# Reshaping a nanobody against a RelE/StbE family toxin

How does a binder cover a greasy patch whose rim carries both positive and negative charges? That is the problem posed by this site on a type II toxin-antitoxin system mRNA interferase toxin of the RelE/StbE family, from Chloroflexota. Where its helices meet a strand, nonpolar side chains lie among arginines, carboxylates and other polar groups, which are costly to bury without a partner.

Target sequence: MRKTLSPGSSINFRGKGENSAVSYQVRLRRAAQKQLDGLAGRDYQAVATAISHLEHEPRPRRVRKLAESGLWRTRVGRYRVIYTINDDEHLIVVVRVAGRSGATYRKL

Starting nanobody (VHH): EVQLVESGGGLVQAGGSLGLSCSASGLTFSRRIVGWYRQAPGKQREFVARILNGILIHYADTVKGRFTISRDNAKNTVYLQMNSLKPEDTAVYYCSSDRFGRDEYWGQGTLVTVSS

The two are predicted to dock like this:
């Protein structure tokens, strides 16, 4: 395995448009990555696009803050993307990609 | 073993064009972010371009309109076509691939020199 250095230079890989605000780095927890990887083509594209957009808009227009956990939730079709925002580090961590109604699907 | 191998670097005159390629073994580029980065001597590595699924394409402002990233899934290869090259484009160009920050891999780099 070849892993190149670049200590603390992660901001460089985002690409920044000339009229963009601060860009965030988006990472997925392992469980969220597995959930995303399991989506079928069109659903994968829609959810991956929405997750990528968080780099430029961490709080999309209809996002909800989940009061008890401090997590954020945004809807993408029939899926919900649940994530953290760290403004000091400009870091977003997606913790879950969930489909269907929470009442039935919450049985973890 | 995962390897990313860049090729296509060389010497070119200002205003010229050069095509880079990045081929992978031990992993498949589908559903992965693949990007190009560059590092000039004495400078920090900087972002050039990245692609996810062929439709999520981003460029650094300094290369927008001159460089084109593309992907061929059948060949498991990502390309960077560089047009209208300038001396400030001189750098080692690196290919990188990850899944939103996870399972990150880098190539060894290929040198591009743009002469006046």
């Amino acid at each position: 395995m070849r892993k190149t250095l670049s200590p603390g230079s992660s901001i460089n890989f985002r690409g920044k448009g000339e009229n963009s605000a601060v860009s965030y780095q988006v990472r997925l927890r392992r469980a969220a990555q597995k959930q995303l990887d399991g989506l079928a083509g069109r659903d994968y594209q829609a959810v991956a696009t929405a997750i990528s957009h968080l780099e430029h808009e961490p709080r999309p227009r209809r996002v909800r803050k989940l009061a008890e956990s401090g997590l954020w939730r945004t809807r993408v079709g029939r899926y919900r993307v649940i994530y953290t925002i760290n403004d000091d580090e400009h870091l977003i961590v997606v913790v879950r990609v969930a489909g269907r109604s929470g009442a039935t699907y919450r049985k973890l | 073993e995962v390897q990313l191998v860049e090729s296509g670097g060389g010497l070119v005159q200002a205003g010229g064009s050069l095509g880079l390629s990045c081929s992978a073994s031990g992993l498949t580029f589908s559903r992965r972010i693949v990007g190009w980065y560059r590092q000039a001597p004495g400078k920090q590595r900087e972002f050039v371009a990245r692609i996810l699924n062929g439709i999520l394409i981003h460029y650094a402002d300094t290369v927008k309109g001159r460089f084109t990233i593309s992907r061929d899934n059948a060949k498991n290869t990502v390309y960077l076509q560089m047009n209208s090259l300038k001396p400030e484009d001189t750098a080692v160009y690196y290919c990188s691939s990850d899944r939103f920050g996870r399972d990150e891999y880098w190539g060894q780099g290929t040198l591009v020199t743009v002469s006046s």

All structures and outcomes here are a model's predictions, plausible but never checked by experiment. Residues are numbered sequentially along each chain, not by an antibody scheme. Each mutant was built on, and compared with, the best design so far, called the incumbent.

## 1. R99Y

The predicted effect of R99Y on binding was negative. In CDR3, R99 had rested against target Q33 and formed a salt bridge with target D37. Tyrosine touched both and hydrogen-bonded to D37, but the pose shifted and binder R102 lost its bond to the backbone of target L28. A neutral hydroxyl was probably a poor substitute for a positive charge.

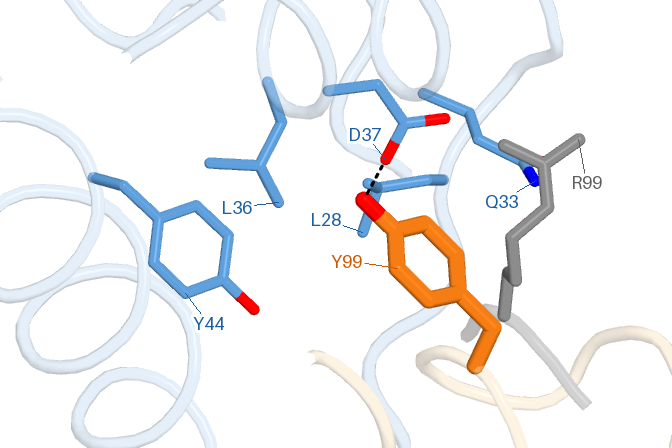
R99Y near target Q33 and D37, with the old side chain in gray, the new one in orange and target residues in blue. Each close-up shows one of several predicted models, with close polar atoms joined by dashes; a bond that most other predictions lack is treated as absent in the text.

## 2. R31Y

For R31Y, expected binding was far weaker than the incumbent's. In CDR1, R31 had hydrogen-bonded to the backbone of target D37 and L39, and met target Y44 through both packing and its own backbone. The mutant could not be placed reliably. Arginine can donate hydrogen bonds to several carbonyls at once, which tyrosine presumably could not imitate.

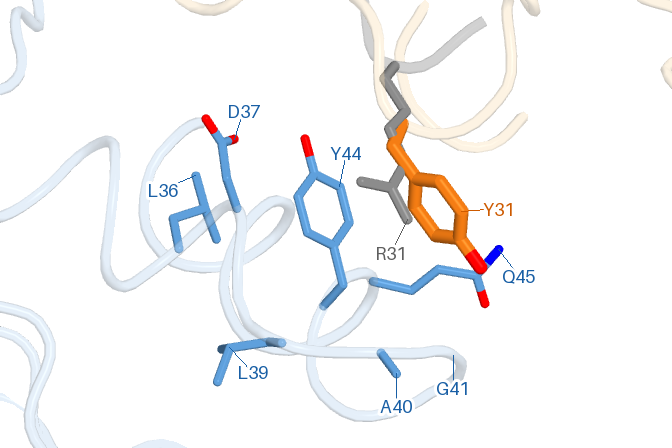
R31Y beside target D37, L39 and Y44.

## 3. R50E

The R50E mutant was predicted to bind much less avidly than the incumbent. In CDR2, R50 had made a hydrogen bond to target S52 and a salt bridge with target E55. Glutamate lost both and put a negative charge beside E55. The probable repulsion appeared to outweigh new contacts between binder H58 and target H56.

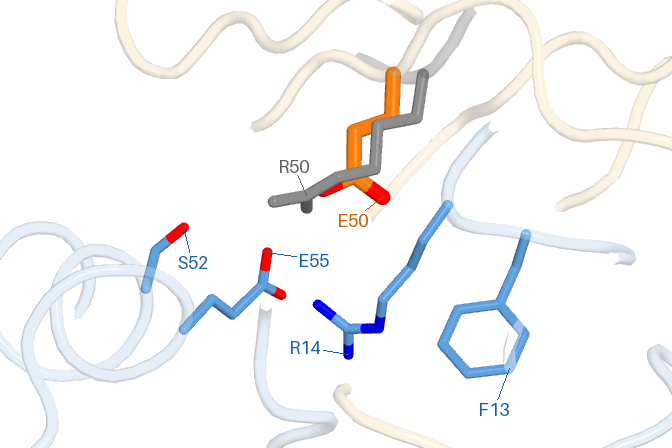
R50E with target S52 and E55.

## 4. G101Y

Carrying G101Y, the binder was predicted to attach about as firmly as before. G101, in CDR3, had no consistent target contact, whereas tyrosine lay along the strand at target Q25, V26 and R27. The pose moved, and CDR2 gained contacts while binder N53 left target Y44. The added contacts brought no net benefit, and the starting design stayed.

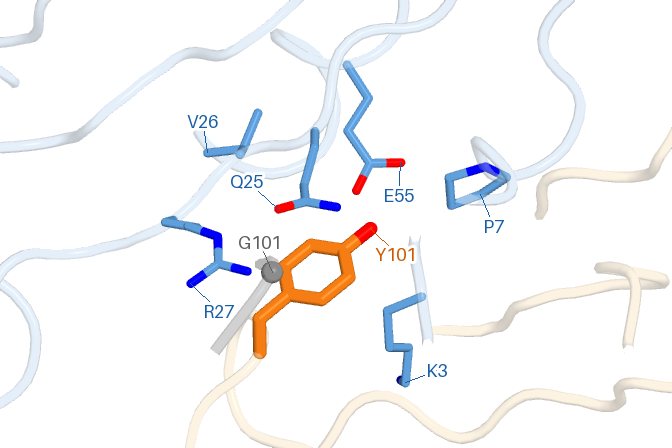
G101Y next to target Q25, V26 and R27.

## 5. R31A/G101F

The R31A/G101F pair severely hurt predicted binding. No trustworthy pose emerged, so neither new side chain could be assigned contacts. Alanine cannot reach the target backbone as R31 did, which makes it the likelier culprit, although the phenylalanine was never tested alone.

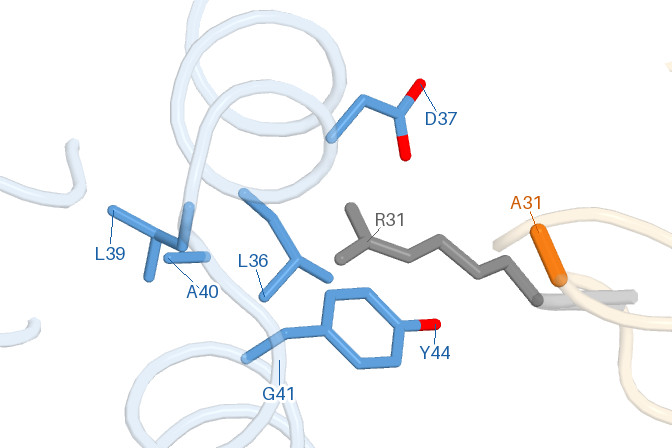
R31A, with the mutant laid onto the earlier design's pose, near target D37, L39 and Y44.

## 6. N53H

The modelled effect of N53H on binding was roughly neutral. Histidine leaned on target Y44 just as this CDR2 asparagine had, despite a shift in pose. Either polar side chain seemed adequate for that contact, and N53 was retained.

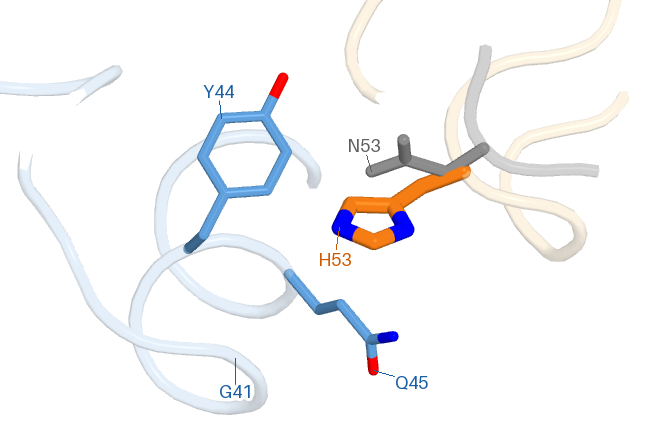
N53H with target G41, Y44 and Q45.

## 7. L52V/R102I

With L52V/R102I, we would expect weaker binding than the incumbent's. In CDR2, L52 had only grazed target Y44 and A48, and valine settled against target S52 instead. In CDR3, isoleucine kept R102's contact with target Q33 but lost the packing on target R30 and the hydrogen bond to the backbone of target L28. Removing a positive charge near R30 may not have repaid those losses, though either mutation could have been responsible.

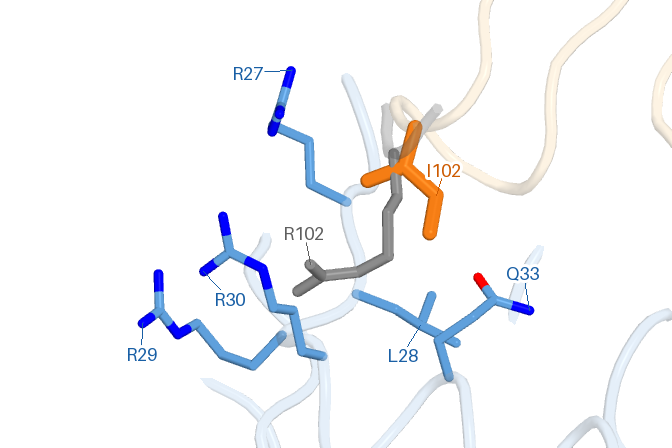
R102I near target L28, R30 and Q33.

## 8. L52W

The L52W mutant was predicted to bind less avidly than the incumbent. Tryptophan turned leucine's glancing contacts with target Y44 and A48 into real packing, and the shifted pose added a hydrogen bond from binder N53 to target Q45. These gains do not explain the decline; the large ring may have forced a less favorable seating.

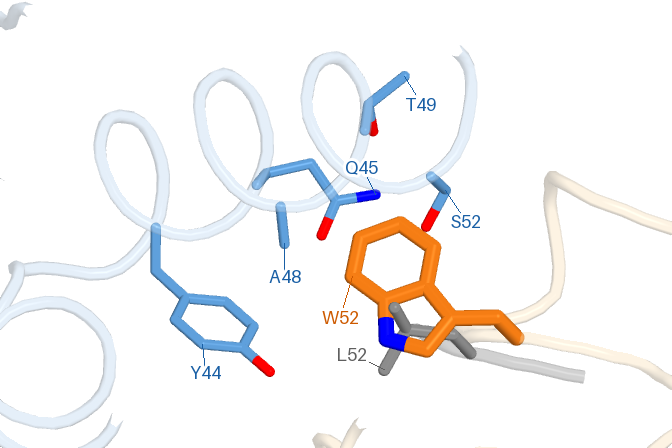
L52W alongside target Y44 and A48.

## 9. F100W

With F100W, the binder was predicted to attach more firmly. In CDR3, F100 had covered the nonpolar patch of target L28, L36, A48 and I51, and also touched target S52. Tryptophan kept the patch and reached target V26, giving up the packing on S52 as the pose adjusted. Its broader ring probably buried the greasy surface more completely. F100W became the incumbent.

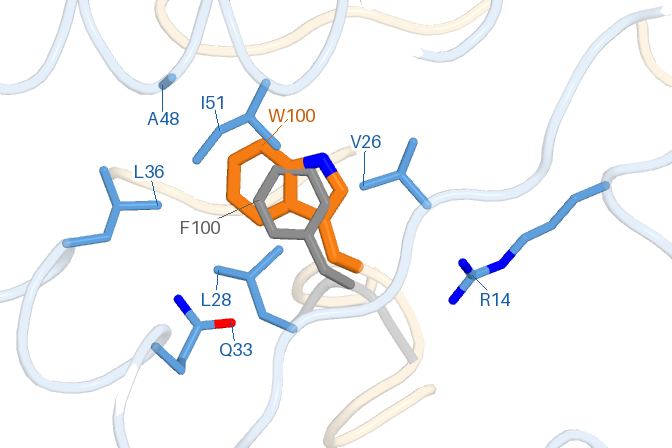
F100W among target V26, L28, L36, A48 and I51.

## 10. G101M

G101M badly hurt computed binding. Glycine had just brushed target R27, and methionine found no lasting partner. The pose shifted, and binder R102 came away from target R30. Since tyrosine had been tolerated here before F100W, size alone was an unlikely cause. A flexible side chain may have disturbed the loop without offering any packing in return.

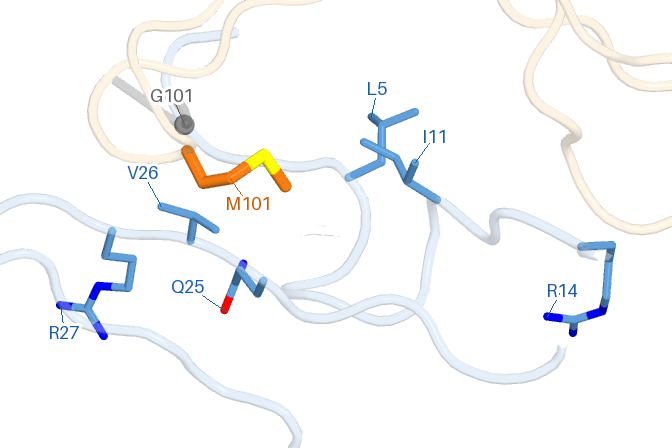
G101M near target Q25, V26 and R27.

## 11. R31M/E104Y

The predicted effect of R31M/E104Y on binding was strongly negative, and the model settled on no dependable pose. E104, in CDR3, had no regular target contact to lose. Methionine has much of arginine's length but none of its side-chain hydrogen-bond donors, so the lost bonds to the backbone of target D37 and L39 were the more plausible cause.

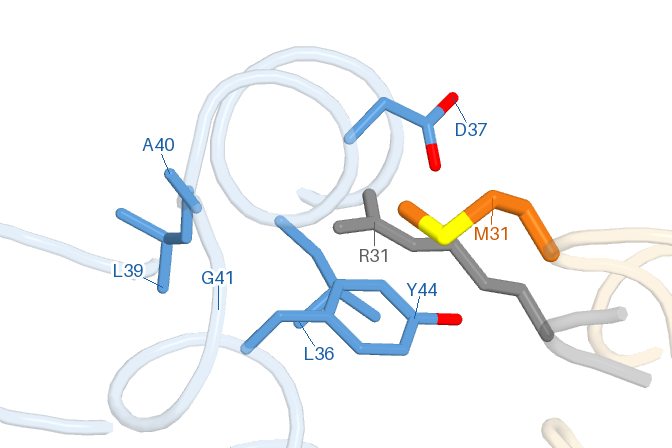
R31M beside target D37, L39 and Y44.

## 12. R99G

For R99G, expected binding was much weaker than the incumbent's. Glycine removed the side chain that had touched target Q33 and paired with target D37, and no convincing complex was found. As with tyrosine, the missing charge probably mattered, and glycine may also have loosened CDR3.

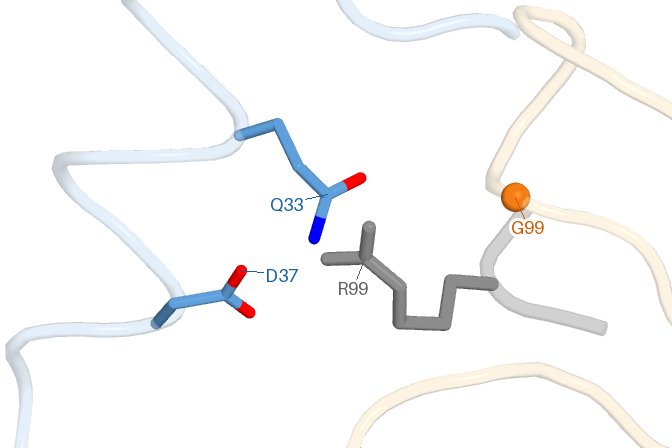
R99G with target Q33 and D37.

## 13. L52Y/R102L

The L52Y/R102L mutant was expected to bind less avidly than the incumbent. Tyrosine pressed on target A48, while leucine touched target R30 and Q33 but lacked R102's bond to the backbone of target L28. In the shifted pose, binder R31 lost its hydrogen bonds to target D37, L39 and Y44. That indirect damage may have outweighed new CDR2 contacts, but it could not be traced to either mutation alone.

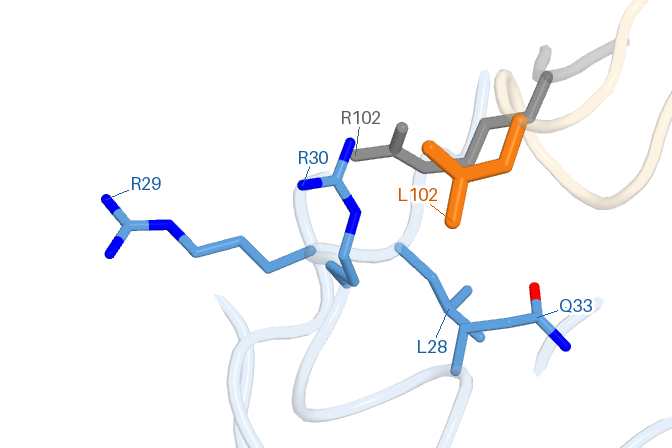
R102L near target L28, R30 and Q33.

## 14. R50E/R102W

Carrying R50E/R102W, the binder was predicted to attach far less firmly. Tryptophan preserved the bond to the backbone of target L28 and spread over target R29, R30 and Q33. In the altered pose, glutamate found salt bridges with target R14 and K16, yet still sat near target E55, the former partner of R50. R50E had already done great harm alone, so this result said little about the tryptophan.

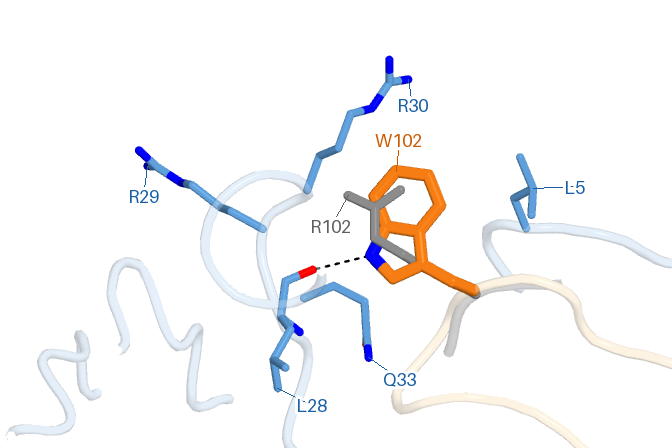
R102W with target L28, R29, R30 and Q33.

## 15. R99K/G101H

The R99K/G101H pair helped predicted binding. Lysine maintained the salt bridge to target D37 and the contact with target Q33. Histidine lay against target Q25 and R27, where glycine had hardly reached, although binder R102 slipped off target R30. Keeping the charge while adding a compact, polar ring plausibly suited this rim, but neither mutation was tested alone. Both were carried forward with W100.

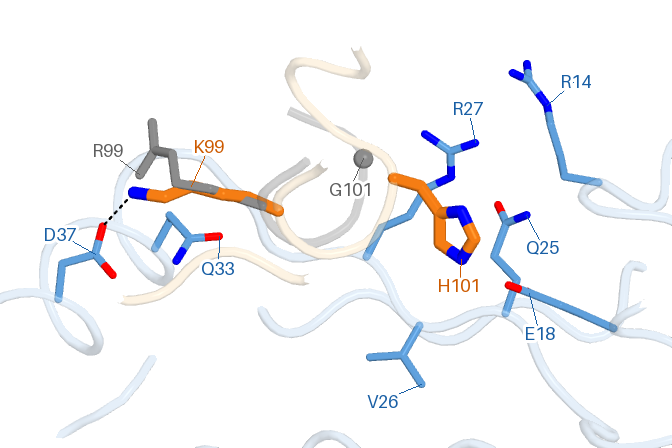
R99K/G101H with target Q25, R27, Q33 and D37.

## 16. L56S

The modelled effect of L56S on binding was positive. In CDR2, L56 had rested on target T49, whereas serine merely skimmed target S52. The gains appeared nearby as the pose shifted: binder L52 packed against target A48, and binder N53 hydrogen-bonded to target Q45 and T49. The smaller side chain probably let the loop settle better against the helix. S56 joined the incumbent.

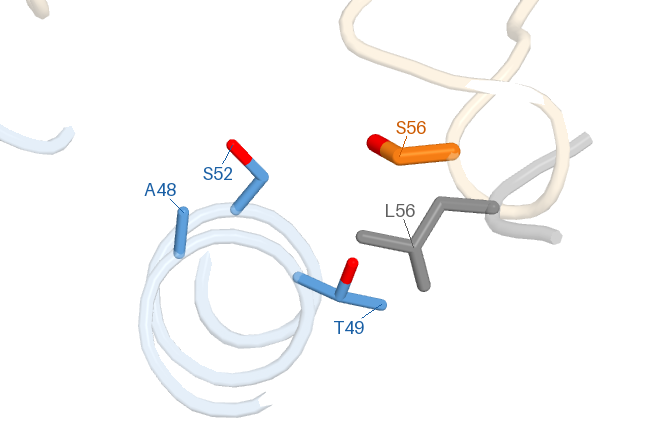
L56S near target A48, T49 and S52.

## 17. L52I/H101G

For L52I/H101G, we would expect far weaker binding than the incumbent's. Isoleucine gave up leucine's packing on target A48, and glycine gave up histidine's on target Q25 and R27. The pose moved, breaking the hydrogen bonds from binder N53 to target Q45 and T49, and from binder W100 to target S52. Both loops lost contacts, so the blame could not be divided.

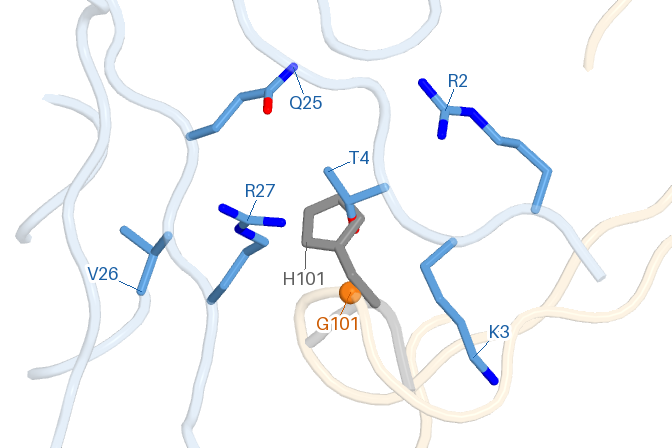
H101G beside target Q25, V26 and R27.

## 18. R50K/E104M

The R50K/E104M mutant was predicted to bind about as well as the incumbent. Lysine held the salt bridge with target E55 through a shift in pose, and methionine, like the glutamate it replaced, made no sustained target contact. Set beside R50E, this suggested that charge mattered more at position 50 than the choice of basic residue. Neither mutation was adopted.

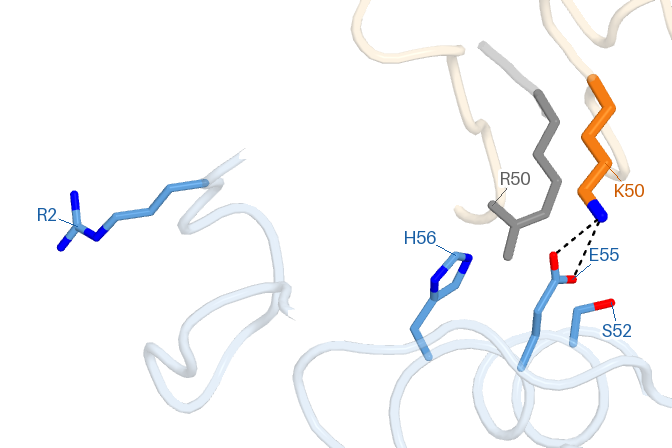
R50K with target S52, E55 and H56.

## The resulting design

The best design carried L56S/R99K/F100W/G101H. It was predicted to bind far better than the starting nanobody, with a confidently modelled interface.

Final sequence: EVQLVESGGGLVQAGGSLGLSCSASGLTFSRRIVGWYRQAPGKQREFVARILNGISIHYADTVKGRFTISRDNAKNTVYLQMNSLKPEDTAVYYCSSDKWHRDEYWGQGTLVTVSS

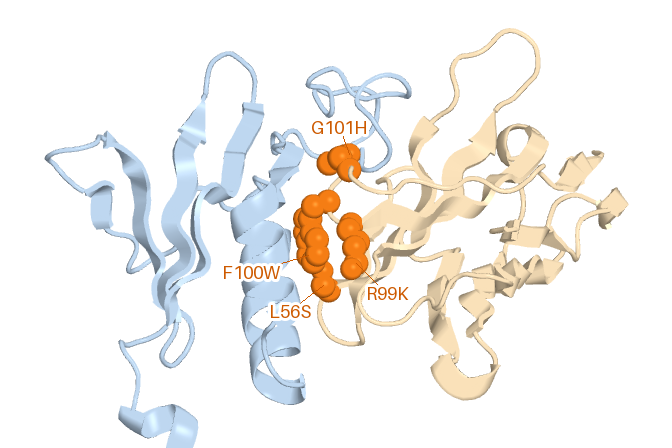
The whole final complex, with the target in pale blue, the binder in pale orange and side chains that differ from the start as orange spheres.

## What this target wants from a binder

The predictions favor a large aromatic side chain on the patch formed by target V26, L28, L36, A48 and I51, with tryptophan preferred over phenylalanine at binder position 100. Around it, they favor positive charges at binder positions 50 and 99, facing target E55 and D37, and lysine appeared able to serve at either. Binder R31 is best kept for its hydrogen bonds to the target backbone, since every mutant lacking it lost a reliable pose.

At the edges, the predictions favor a small residue at binder position 56, which seems to let binder L52 and N53 meet the target helix at Q45, A48 and T49. Histidine at binder position 101, against target Q25 and R27, was favored in combination with K99. Binder R102, which bonds to the backbone of target L28, is reasonable to retain, although it was never changed alone.

The model argues against an acid facing target E55, an uncharged residue at binder position 99, methionine at 101 and extra bulk at 52. Added contacts were no guarantee of better predicted binding, so each mutation should be judged by its effect on the whole interface.